Substitutions in a Minibinder for Methyltransferase-like Protein 27

The target was methyltransferase-like protein 27 from Lingula unguis, or possibly one domain of it.

Target sequence: MSSEKVRGVVTDITRLDITNDEVMDKYKVWAQSYDEDLSFIEYNPPKIGASELSKLLGDNKNALILDAAAGTGLVAIELKKNGFQNIDALDASAEMLEKAKEKKLYNNVICDFMGPNRLDIKDDTYDGVVTVGSFCPGHVNGSCLAELIRIVKPGGYIVIALKKVFLPVLGYNGQGLHEIMDEHTKAGRWDVLANHPIPRYHEMEEGMLYIFRIKVQGF

Starting binder sequence: QKLALTELEFDKVVNDLTIIITHYMRKGTGVEKALSYVREIAESDLKDAIKKSKEYKEIYDKLMEAKTLEEAAEAKELLIKLYEEAKQ

Modelled complex:
């Protein structure tokens, strides 16, 4: 495997016309070599997401965290290095989660989609949610944001990092991701603590970093 | 000097332009917003290549001056052609 071939795999699984069914099929196969393949390229999202949430939670090492779209668990590895132990995983791919479970990182593992669906998680459960590399074509879009607000405690955080070029193309019901985020801000559901690009998110690609602090109970 | 863009630089700019142009062509609205993103990509990703090559400068100018997504797409295809010819 070469860096060039890994870049081709990433480009194919995130192409604009990819369906969620195709995404699920590709991760089912890719789970076996995912971590090794990513070692051939500069892939920073797990470190970025974990670092940002760790700064926000500070010394609250007992914080309950959801690693949303956890994949094989790369974010949780970094969170554990920073002293956080109470981590749950959510991912739609059972095969990716089996790889994550092998790493013994999580208290609970939830296999479900991040979308408009209701998760089997109670209101106001988490001190923080981190999701990186999830907002891609055919993967996660803004339809999940209402549910993420519901499951995070008032005063808790949502950390989202995505590839900047995807920001204008990820939408739901005719609204782009930033319009959906702006609606939640305008409705007073969260405060915006970060909304800016980050360099070298994924090799030369810039990312966008969003950090929200939740203001509402339930939702 | 043989290649004004590395393979990694070429792959990034073409992929990002393709994503924006294809999305907004399918959407059928938001042309001015799309062209703003096209200009941002060109400014970021071609800034070094235009110092090295008149042909890349011409492509950069077409991207910056595009008034339609079709014009932006044509410039993207010229970029691909120029890179592929130089790569040989």
């Amino acid at each position: 495997m070469s860096s060039e071939k890994v870049r081709g795999v990433v480009t194919d699984i995130t192409r604009l016309d990819i369906t969620n069914d195709e995404v699920m099929d590709k991760y089912k196969v890719w789970a076996q070599s995912y971590d090794e393949d990513l070692s051939f390229i500069e892939y920073n999202p797990p470190k970025i997401g974990a670092s940002e949430l760790s700064k926000l939670l500070g010394d609250n090492k007992n914080a309950l965290i959801l690693d949303a779209a956890a994949g094989t668990g790369l974010v949780a590895i970094e969170l554990k290095k920073n002293g956080f132990q109470n981590i749950d995983a959510l991912d739609a791919s059972a095969e990716m989660l089996e790889k994550a479970k092998e790493k013994k990182l999580y208290n609970n593992v939830i296999c479900d989609f991040m979308g408009p669906n209701r998760l089997d998680i109670k209101d106001d459960t988490y001190d923080g949610v981190v999701t990186v590399g999830s907002f891609c074509p055919g993967h996660v879009n803004g339809s999940c944001l209402a549910e993420l607000i519901r499951i995070v405690k008032p005063g808790g955080y949502i950390v989202i990092a995505l590839k900047k070029v995807f920001l204008p193309v990820l939408g739901y019901n005719g609204q782009g991701l930033h319009e959906i985020m702006d609606e939640h801000t305008k409705a007073g559901r969260w405060d915006v603590l970060a909304n800016h690009p980050i360099p070298r998110y994924h090799e030369m690609e810039e990312g966008m970093l969003y950090i929200f602090r939740i203001k509402v109970q339930g939702f | 000097q043989k290649l004004a863009l590395t393979e990694l630089e070429f792959d990034k700019v073409v992929n990002d332009l393709t994503i924006i142009i294809t999305h907004y062509m399918r959407k059928g609205t938001g042309v001015e917003k799309a062209l703003s993103y096209v200009r941002e990509i060109a400014e970021s990703d071609l800034k070094d290549a235009i110092k090295k090559s008149k042909e890349y400068k011409e492509i950069y100018d077409k991207l910056m001056e595009a008034k339609t997504l079709e014009e932006a797409a044509e410039a993207k295809e010229l970029l691909i052609k120029l890179y592929e010819e130089a790569k040989q």

All structures and outcomes here were computed rather than measured, so every statement about binding rests on a prediction of the interface.

1. The first variant combined K12I in helix 1 of the binder with K33E in helix 2. Neither lysine had contacts that could be assigned, because the starting design could not be placed reliably on the target. The pair was predicted to boost binding greatly, and the variant became the current lead. I12 packed against target M204 and E205, while E33 made no consistent contact with the target. A hydrophobic side chain plausibly suited the methionine better than a charged one had, but the two substitutions were never separated, so neither could be given the credit alone.

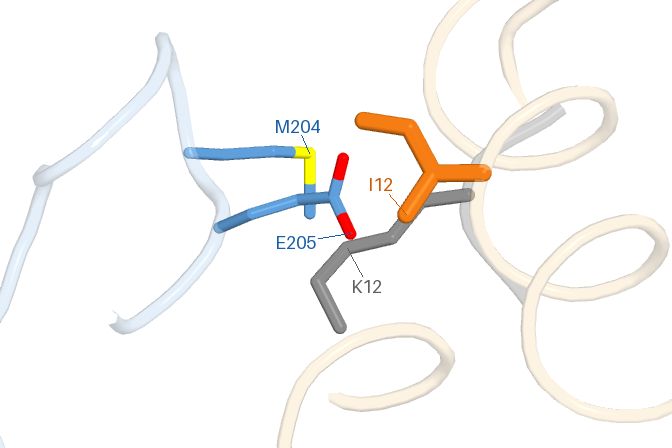
The binder substitution K12I is shown beside target M204 and E205, with the old side chain in gray, the new one in orange and the target's residues in blue. Here and below, any dashes link polar atoms that lie close in one sampled model; only those that persist from model to model count as bonds in the text.

2. L8E placed an acid in helix 1, where the leucine had rested against target R7 and M204. Predicted affinity was far lower than for the current lead. The variant had no dependable position on the target, so no new contacts could be read. Although glutamate can pair with arginine, it probably made a poor partner for the methionine, and its charge may have been unwelcome near target E203.

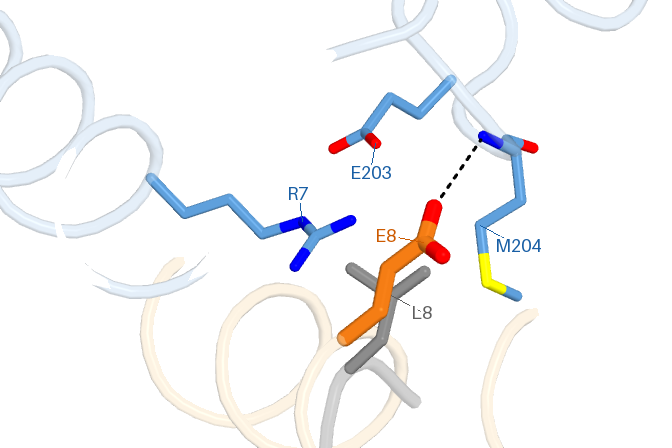
L8E is shown with target R7, E203 and M204.

3. Y24Q replaced a helix 1 tyrosine that lay against target P168. The calculation strongly disfavored the substitution and no longer settled on a binding arrangement. Aromatic rings often stack well on proline, and a flexible, polar glutamine presumably could not supply the same broad, flat surface.

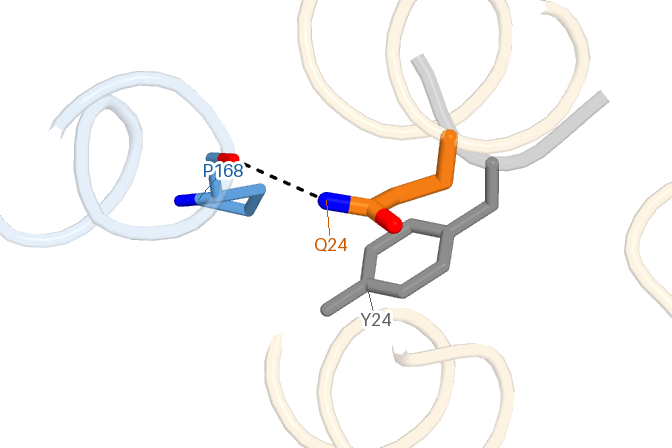
Y24Q is shown with target P168.

4. I20W and H23Y were introduced together in helix 1. I20 had packed against target V165, while H23 had touched target V169 and formed a hydrogen bond to the backbone of target P168. The combination was predicted to be very harmful, and the current lead was retained. The complex could not be modelled with confidence. Both new side chains were larger than the old ones, so crowding was a possible cause, but this variant alone could not show which substitution was responsible.

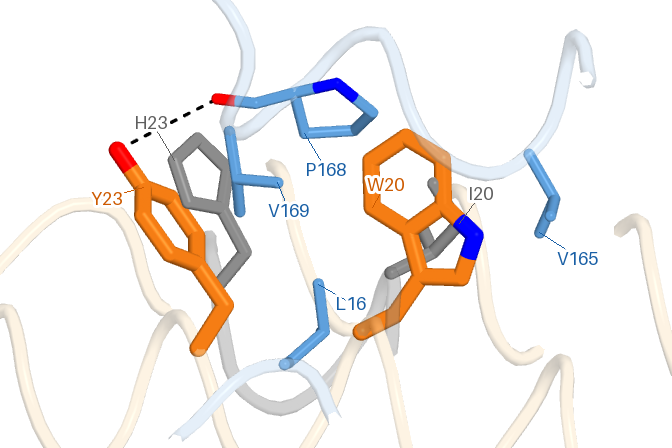
I20W and H23Y are shown with target L16, V165, P168 and V169.

5. Y24V put a small, branched hydrocarbon in place of the tyrosine that contacted target P168. It was predicted to diminish binding sharply, and the binder again lacked a reliable placement. Taken with Y24Q, this suggested that nonpolar character alone was insufficient at position 24. Valine probably lacked the reach and shape to cover the proline, and it is also less well suited to a helix.

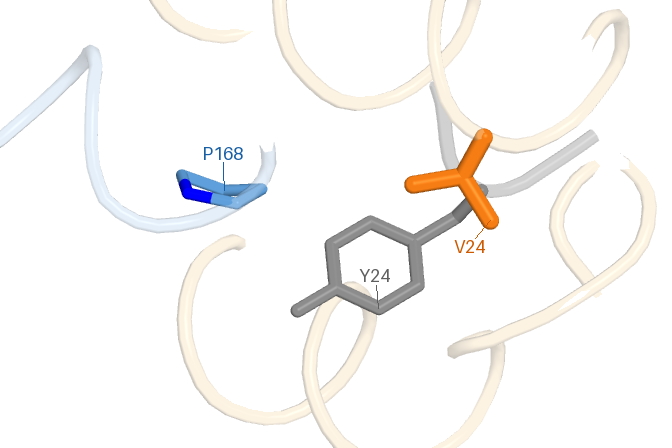
Y24V is shown with target P168.

6. Y37Q altered another tyrosine that packed against target P168, this one in helix 2 of the binder. Predicted affinity fell steeply, so the substitution was discarded. No trustworthy model of the bound variant emerged. The result resembled that of Y24Q and suggested that the proline was best enclosed by rings from both binder helices, although glutamine was the only replacement tried at position 37.

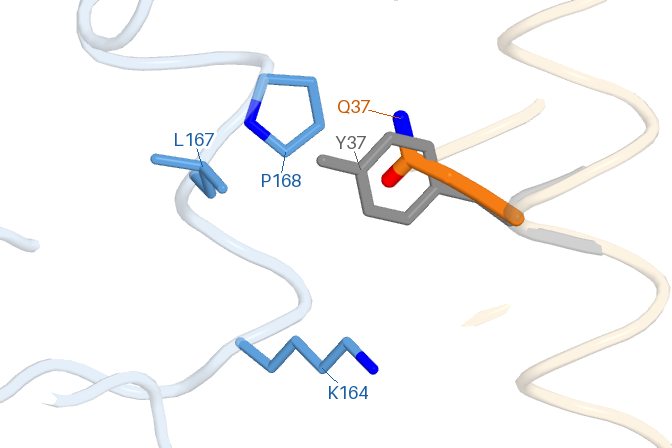
Y37Q is shown with target K164, L167 and P168, with the variant laid onto the earlier design's pose.

7. H23Y was next made alone, replacing the histidine that touched target V169 and hydrogen-bonded to the backbone of target P168. It was predicted to be helpful, and the variant became the current lead, keeping K12I and K33E. Y23 packed against target L16, P168 and V169, though the backbone hydrogen bond was not seen in this model. The larger ring appeared to span nonpolar residues from two separate stretches of the target chain. This result also pointed to I20W, alone or in combination with the tyrosine, as the source of the loss in variant 4.

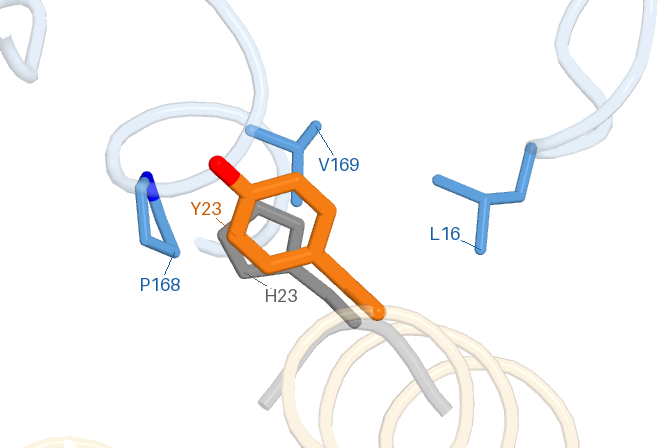
H23Y is shown with target L16, P168 and V169.

8. I19L and T22S were two conservative substitutions in helix 1. I19 had lain against target V165 and F166, and T22 against target L16. Together they were heavily disfavored by the calculation and were not carried forward. The variant could not be positioned with any certainty. Leucine moves the branch point of the side chain, and serine lacks the methyl group of threonine, so either could have loosened a close nonpolar fit. Their separate effects remained unknown.

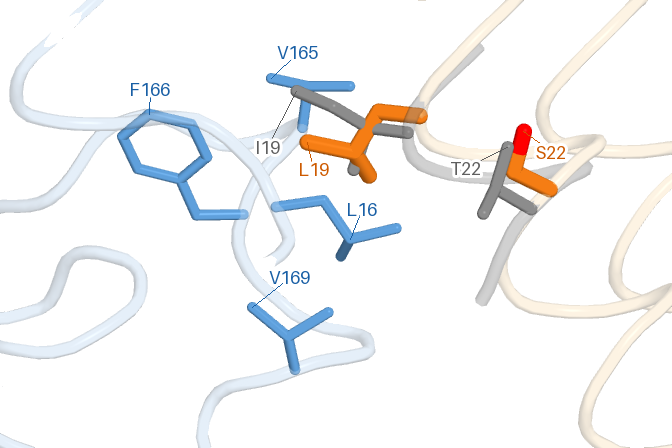
I19L and T22S are shown with target L16, V165, F166 and V169.

9. D45S changed a helix 2 aspartate that had no persistent contact with the target. Predicted affinity was higher, and this variant took over as the current lead. S45 only grazed target M204. Elsewhere, binder L8 gained a contact with target E203, and binder I19 lost its contact with target V165. So light a touch by the serine hardly explained the gain. One possibility was that removing a negative charge eased repulsion from target E203 and E205, which flank the methionine.

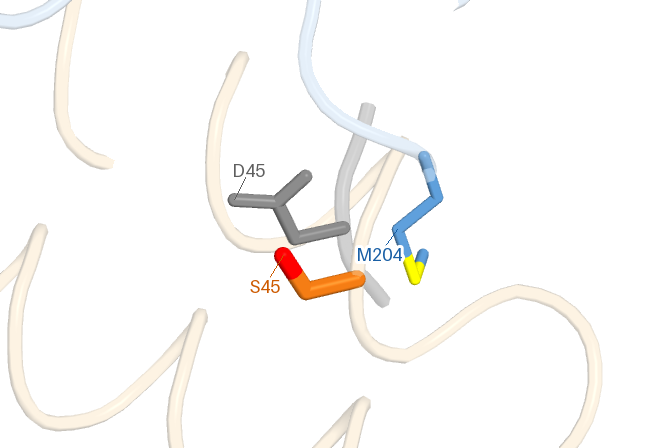
D45S is shown with target M204.

10. L8D substituted a short acid for the leucine, which now packed against target R7, E203 and M204. The substitution was predicted to be harmful, and the leucine stayed. D8 formed a salt bridge with target R7 but did not preserve the packing. The new ion pair evidently did not make up for that loss, perhaps also because it brought a negative charge close to target E203. Both acids tried at position 8 had thus been disfavored.

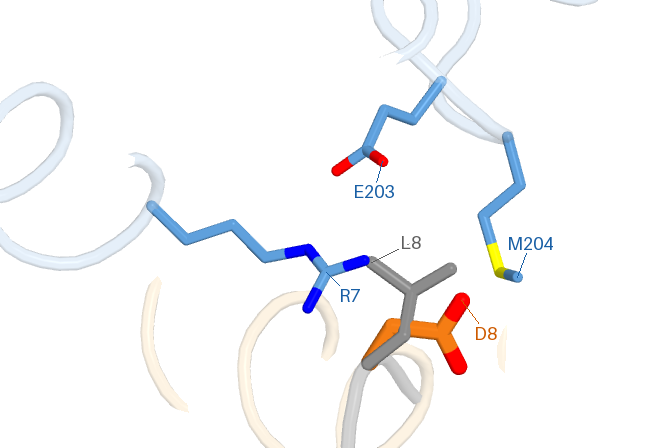
L8D is shown with target R7, E203 and M204.

11. Y24F removed only the hydroxyl group from the helix 1 tyrosine that rested on target P168. This was predicted to be harmless, but with no clear gain the current lead kept its tyrosine. F24 still packed against the proline. Binder I19 picked up a contact with target V169, while binder L8 lost the one with target E203. Set beside the glutamine and valine variants, this indicated that the aromatic ring was the important feature at position 24 and that the hydroxyl was dispensable.

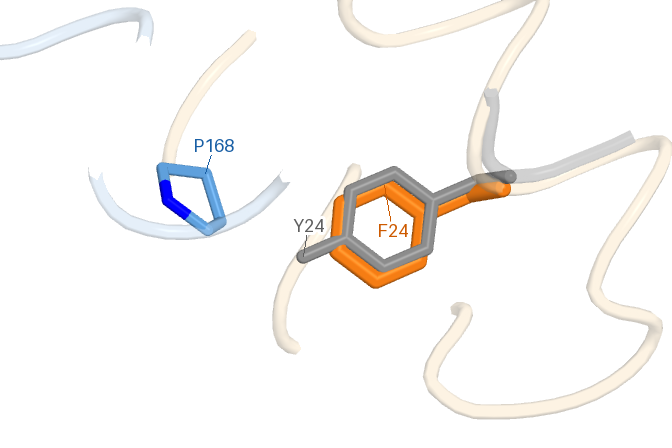
Y24F is shown with target P168.

12. I20V trimmed a single carbon from the isoleucine that packed against target V165. Predicted affinity dropped far below that of the current lead. V20 made only marginal contact with V165, suggesting that the extra length of isoleucine was needed to fill the space. Since the variant containing the much larger tryptophan had also fared badly, position 20 appeared to accept a narrow range of sizes.

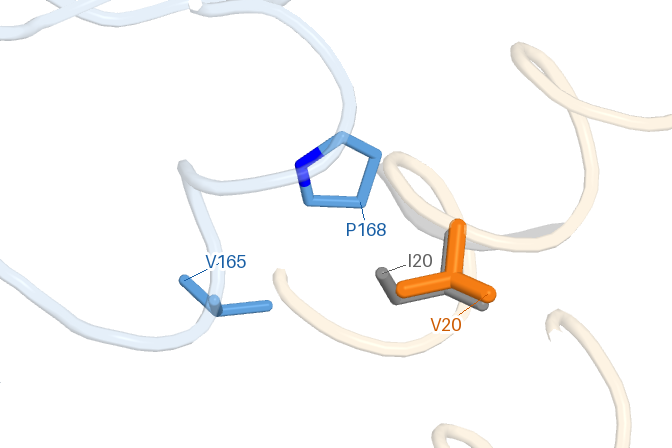
I20V is shown with target V165 and P168.

13. N15S shortened a helix 1 asparagine that only brushed target T11. The calculation disfavored it by a wide margin, and the asparagine was kept. S15 touched T11 just as lightly, and binder I19 gained a contact with target L16. These contacts did not explain the size of the loss, and they showed that a residue with little apparent part in the interface could still matter to the prediction.

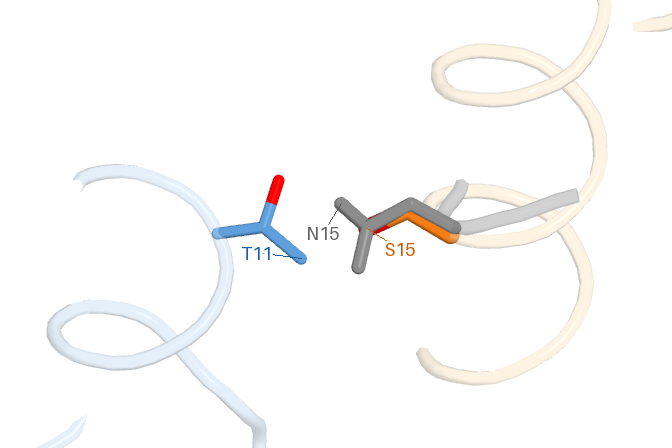
N15S is shown with target T11.

14. R26Y exchanged a helix 1 arginine, which formed a salt bridge with target D17, for an uncharged aromatic residue. A large decrease in binding was predicted, leaving the current lead in place. Y26 found no lasting partner on the target, and binder L8 lost its contact with target E203. The likely cause was the missing salt bridge. In contrast to variant 10, where gaining an ion pair had cost packing, the pair here was given up with no packing in return.

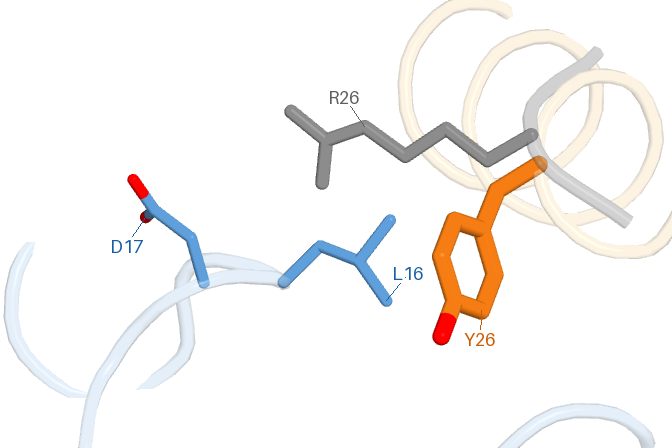
R26Y is shown with target L16 and D17.

15. I19K introduced a positive charge where the isoleucine had packed against target F166. It was predicted to be severely harmful, and the substitution was dropped. The modelling yielded no convincing arrangement of the two proteins. Position 19 had faced nonpolar target residues in the earlier models, and burying a charged amino group among them would probably have been costly. The result fitted a need for a well-shaped hydrophobic side chain, as variant 8 had tentatively suggested.

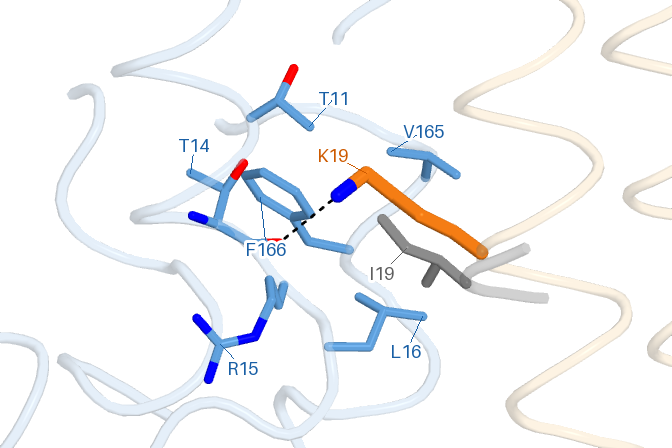
I19K is shown with target T11, T14, R15, L16, V165 and F166.

16. S44F placed a large ring in helix 2, where the serine had made only glancing contact with target M204. Predicted affinity was essentially unchanged, and the current lead stood. F44 packed against target E206, while binder L8 lost its contact with target E203. There appeared to be room for bulk at this position, but a ring laid against a charged glutamate probably gained little from burying nonpolar surface.

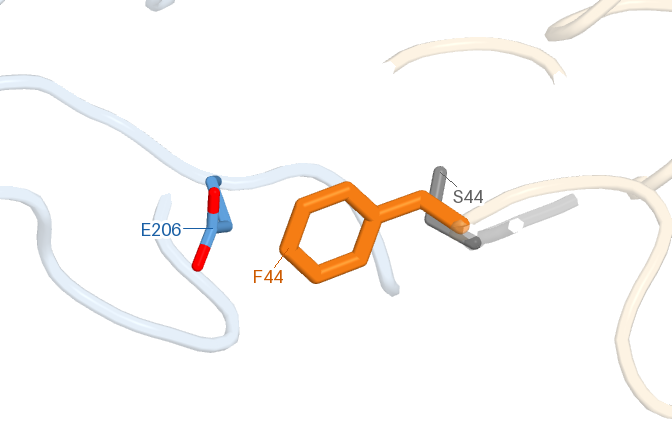
S44F is shown with target E206.

17. L8H replaced the leucine that contacted target R7, E203 and M204 with a polar ring. The calculation neither favored nor disfavored it appreciably, so it was not adopted. H8 packed against the same target residues, although binder Y23 lost its contact with target L16. Position 8 therefore did not seem to require a pure hydrocarbon. Leucine and histidine could both cover this patch without adding negative charge, which distinguished them from glutamate and aspartate.

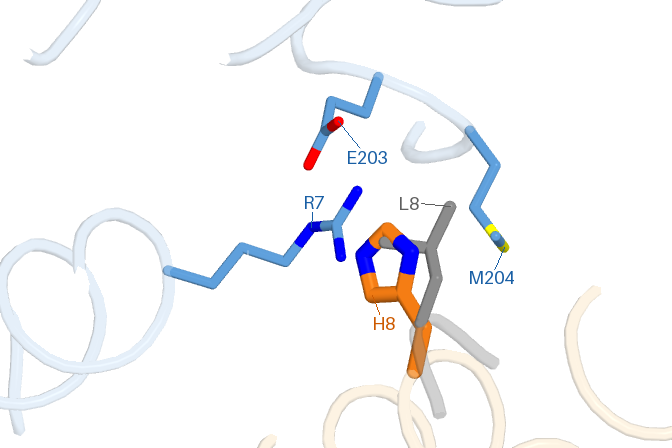
L8H is shown with target R7, E203 and M204.

The best design overall was variant 9, which carried K12I, H23Y, K33E and D45S. Its predicted affinity was far higher than that of the starting design, and its interface was modelled with confidence. In the final model, binder Y23 also made a hydrogen bond to the backbone of target P168.

Final binder sequence: QKLALTELEFDIVVNDLTIIITYYMRKGTGVEEALSYVREIAESSLKDAIKKSKEYKEIYDKLMEAKTLEEAAEAKELLIKLYEEAKQ

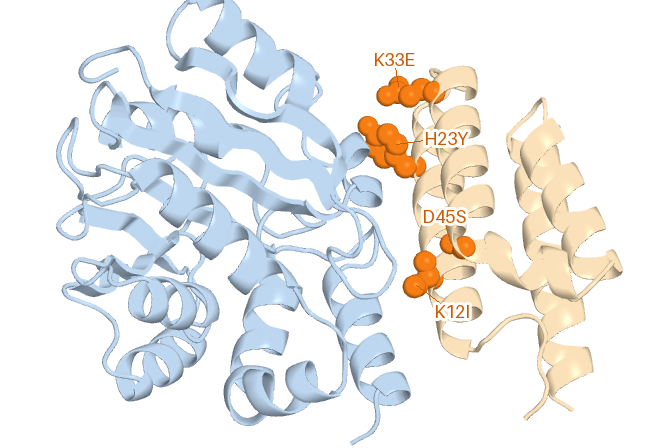
The whole final complex is shown with the target in pale blue, the binder in pale orange and the side chains that differ from the start as orange spheres.

For this target, the predictions favored a binder that covered two largely nonpolar patches, mainly with helix 1. At the first, formed by target V165, F166, P168 and V169 together with L16, they favored aromatic rings around the proline: tyrosine at binder position 23, tyrosine or phenylalanine at 24, and tyrosine at 37. Beside these, they favored closely fitting isoleucines at 19 and 20, with T22 resting against target L16. At the second patch, around target M204, they favored leucine or histidine at binder position 8, a small neutral residue over aspartate at 45, and isoleucine at 12, though that was tested only together with K33E.

Among the polar residues, the predictions favored keeping binder R26 opposite target D17 and, for reasons that remained unclear, binder N15. Salt bridges from binder D11 to target R7 and from binder E40 to target K164 were present but untested, as were the like-charge approaches of binder E7 to target E4 and binder D16 to target E205. The changes to avoid, according to the calculations, were acids at binder position 8, a positive charge at 19, a smaller or probably a much larger side chain at 20, and loss of the ring at 24 or 37. Added bulk at 44 brought no predicted benefit.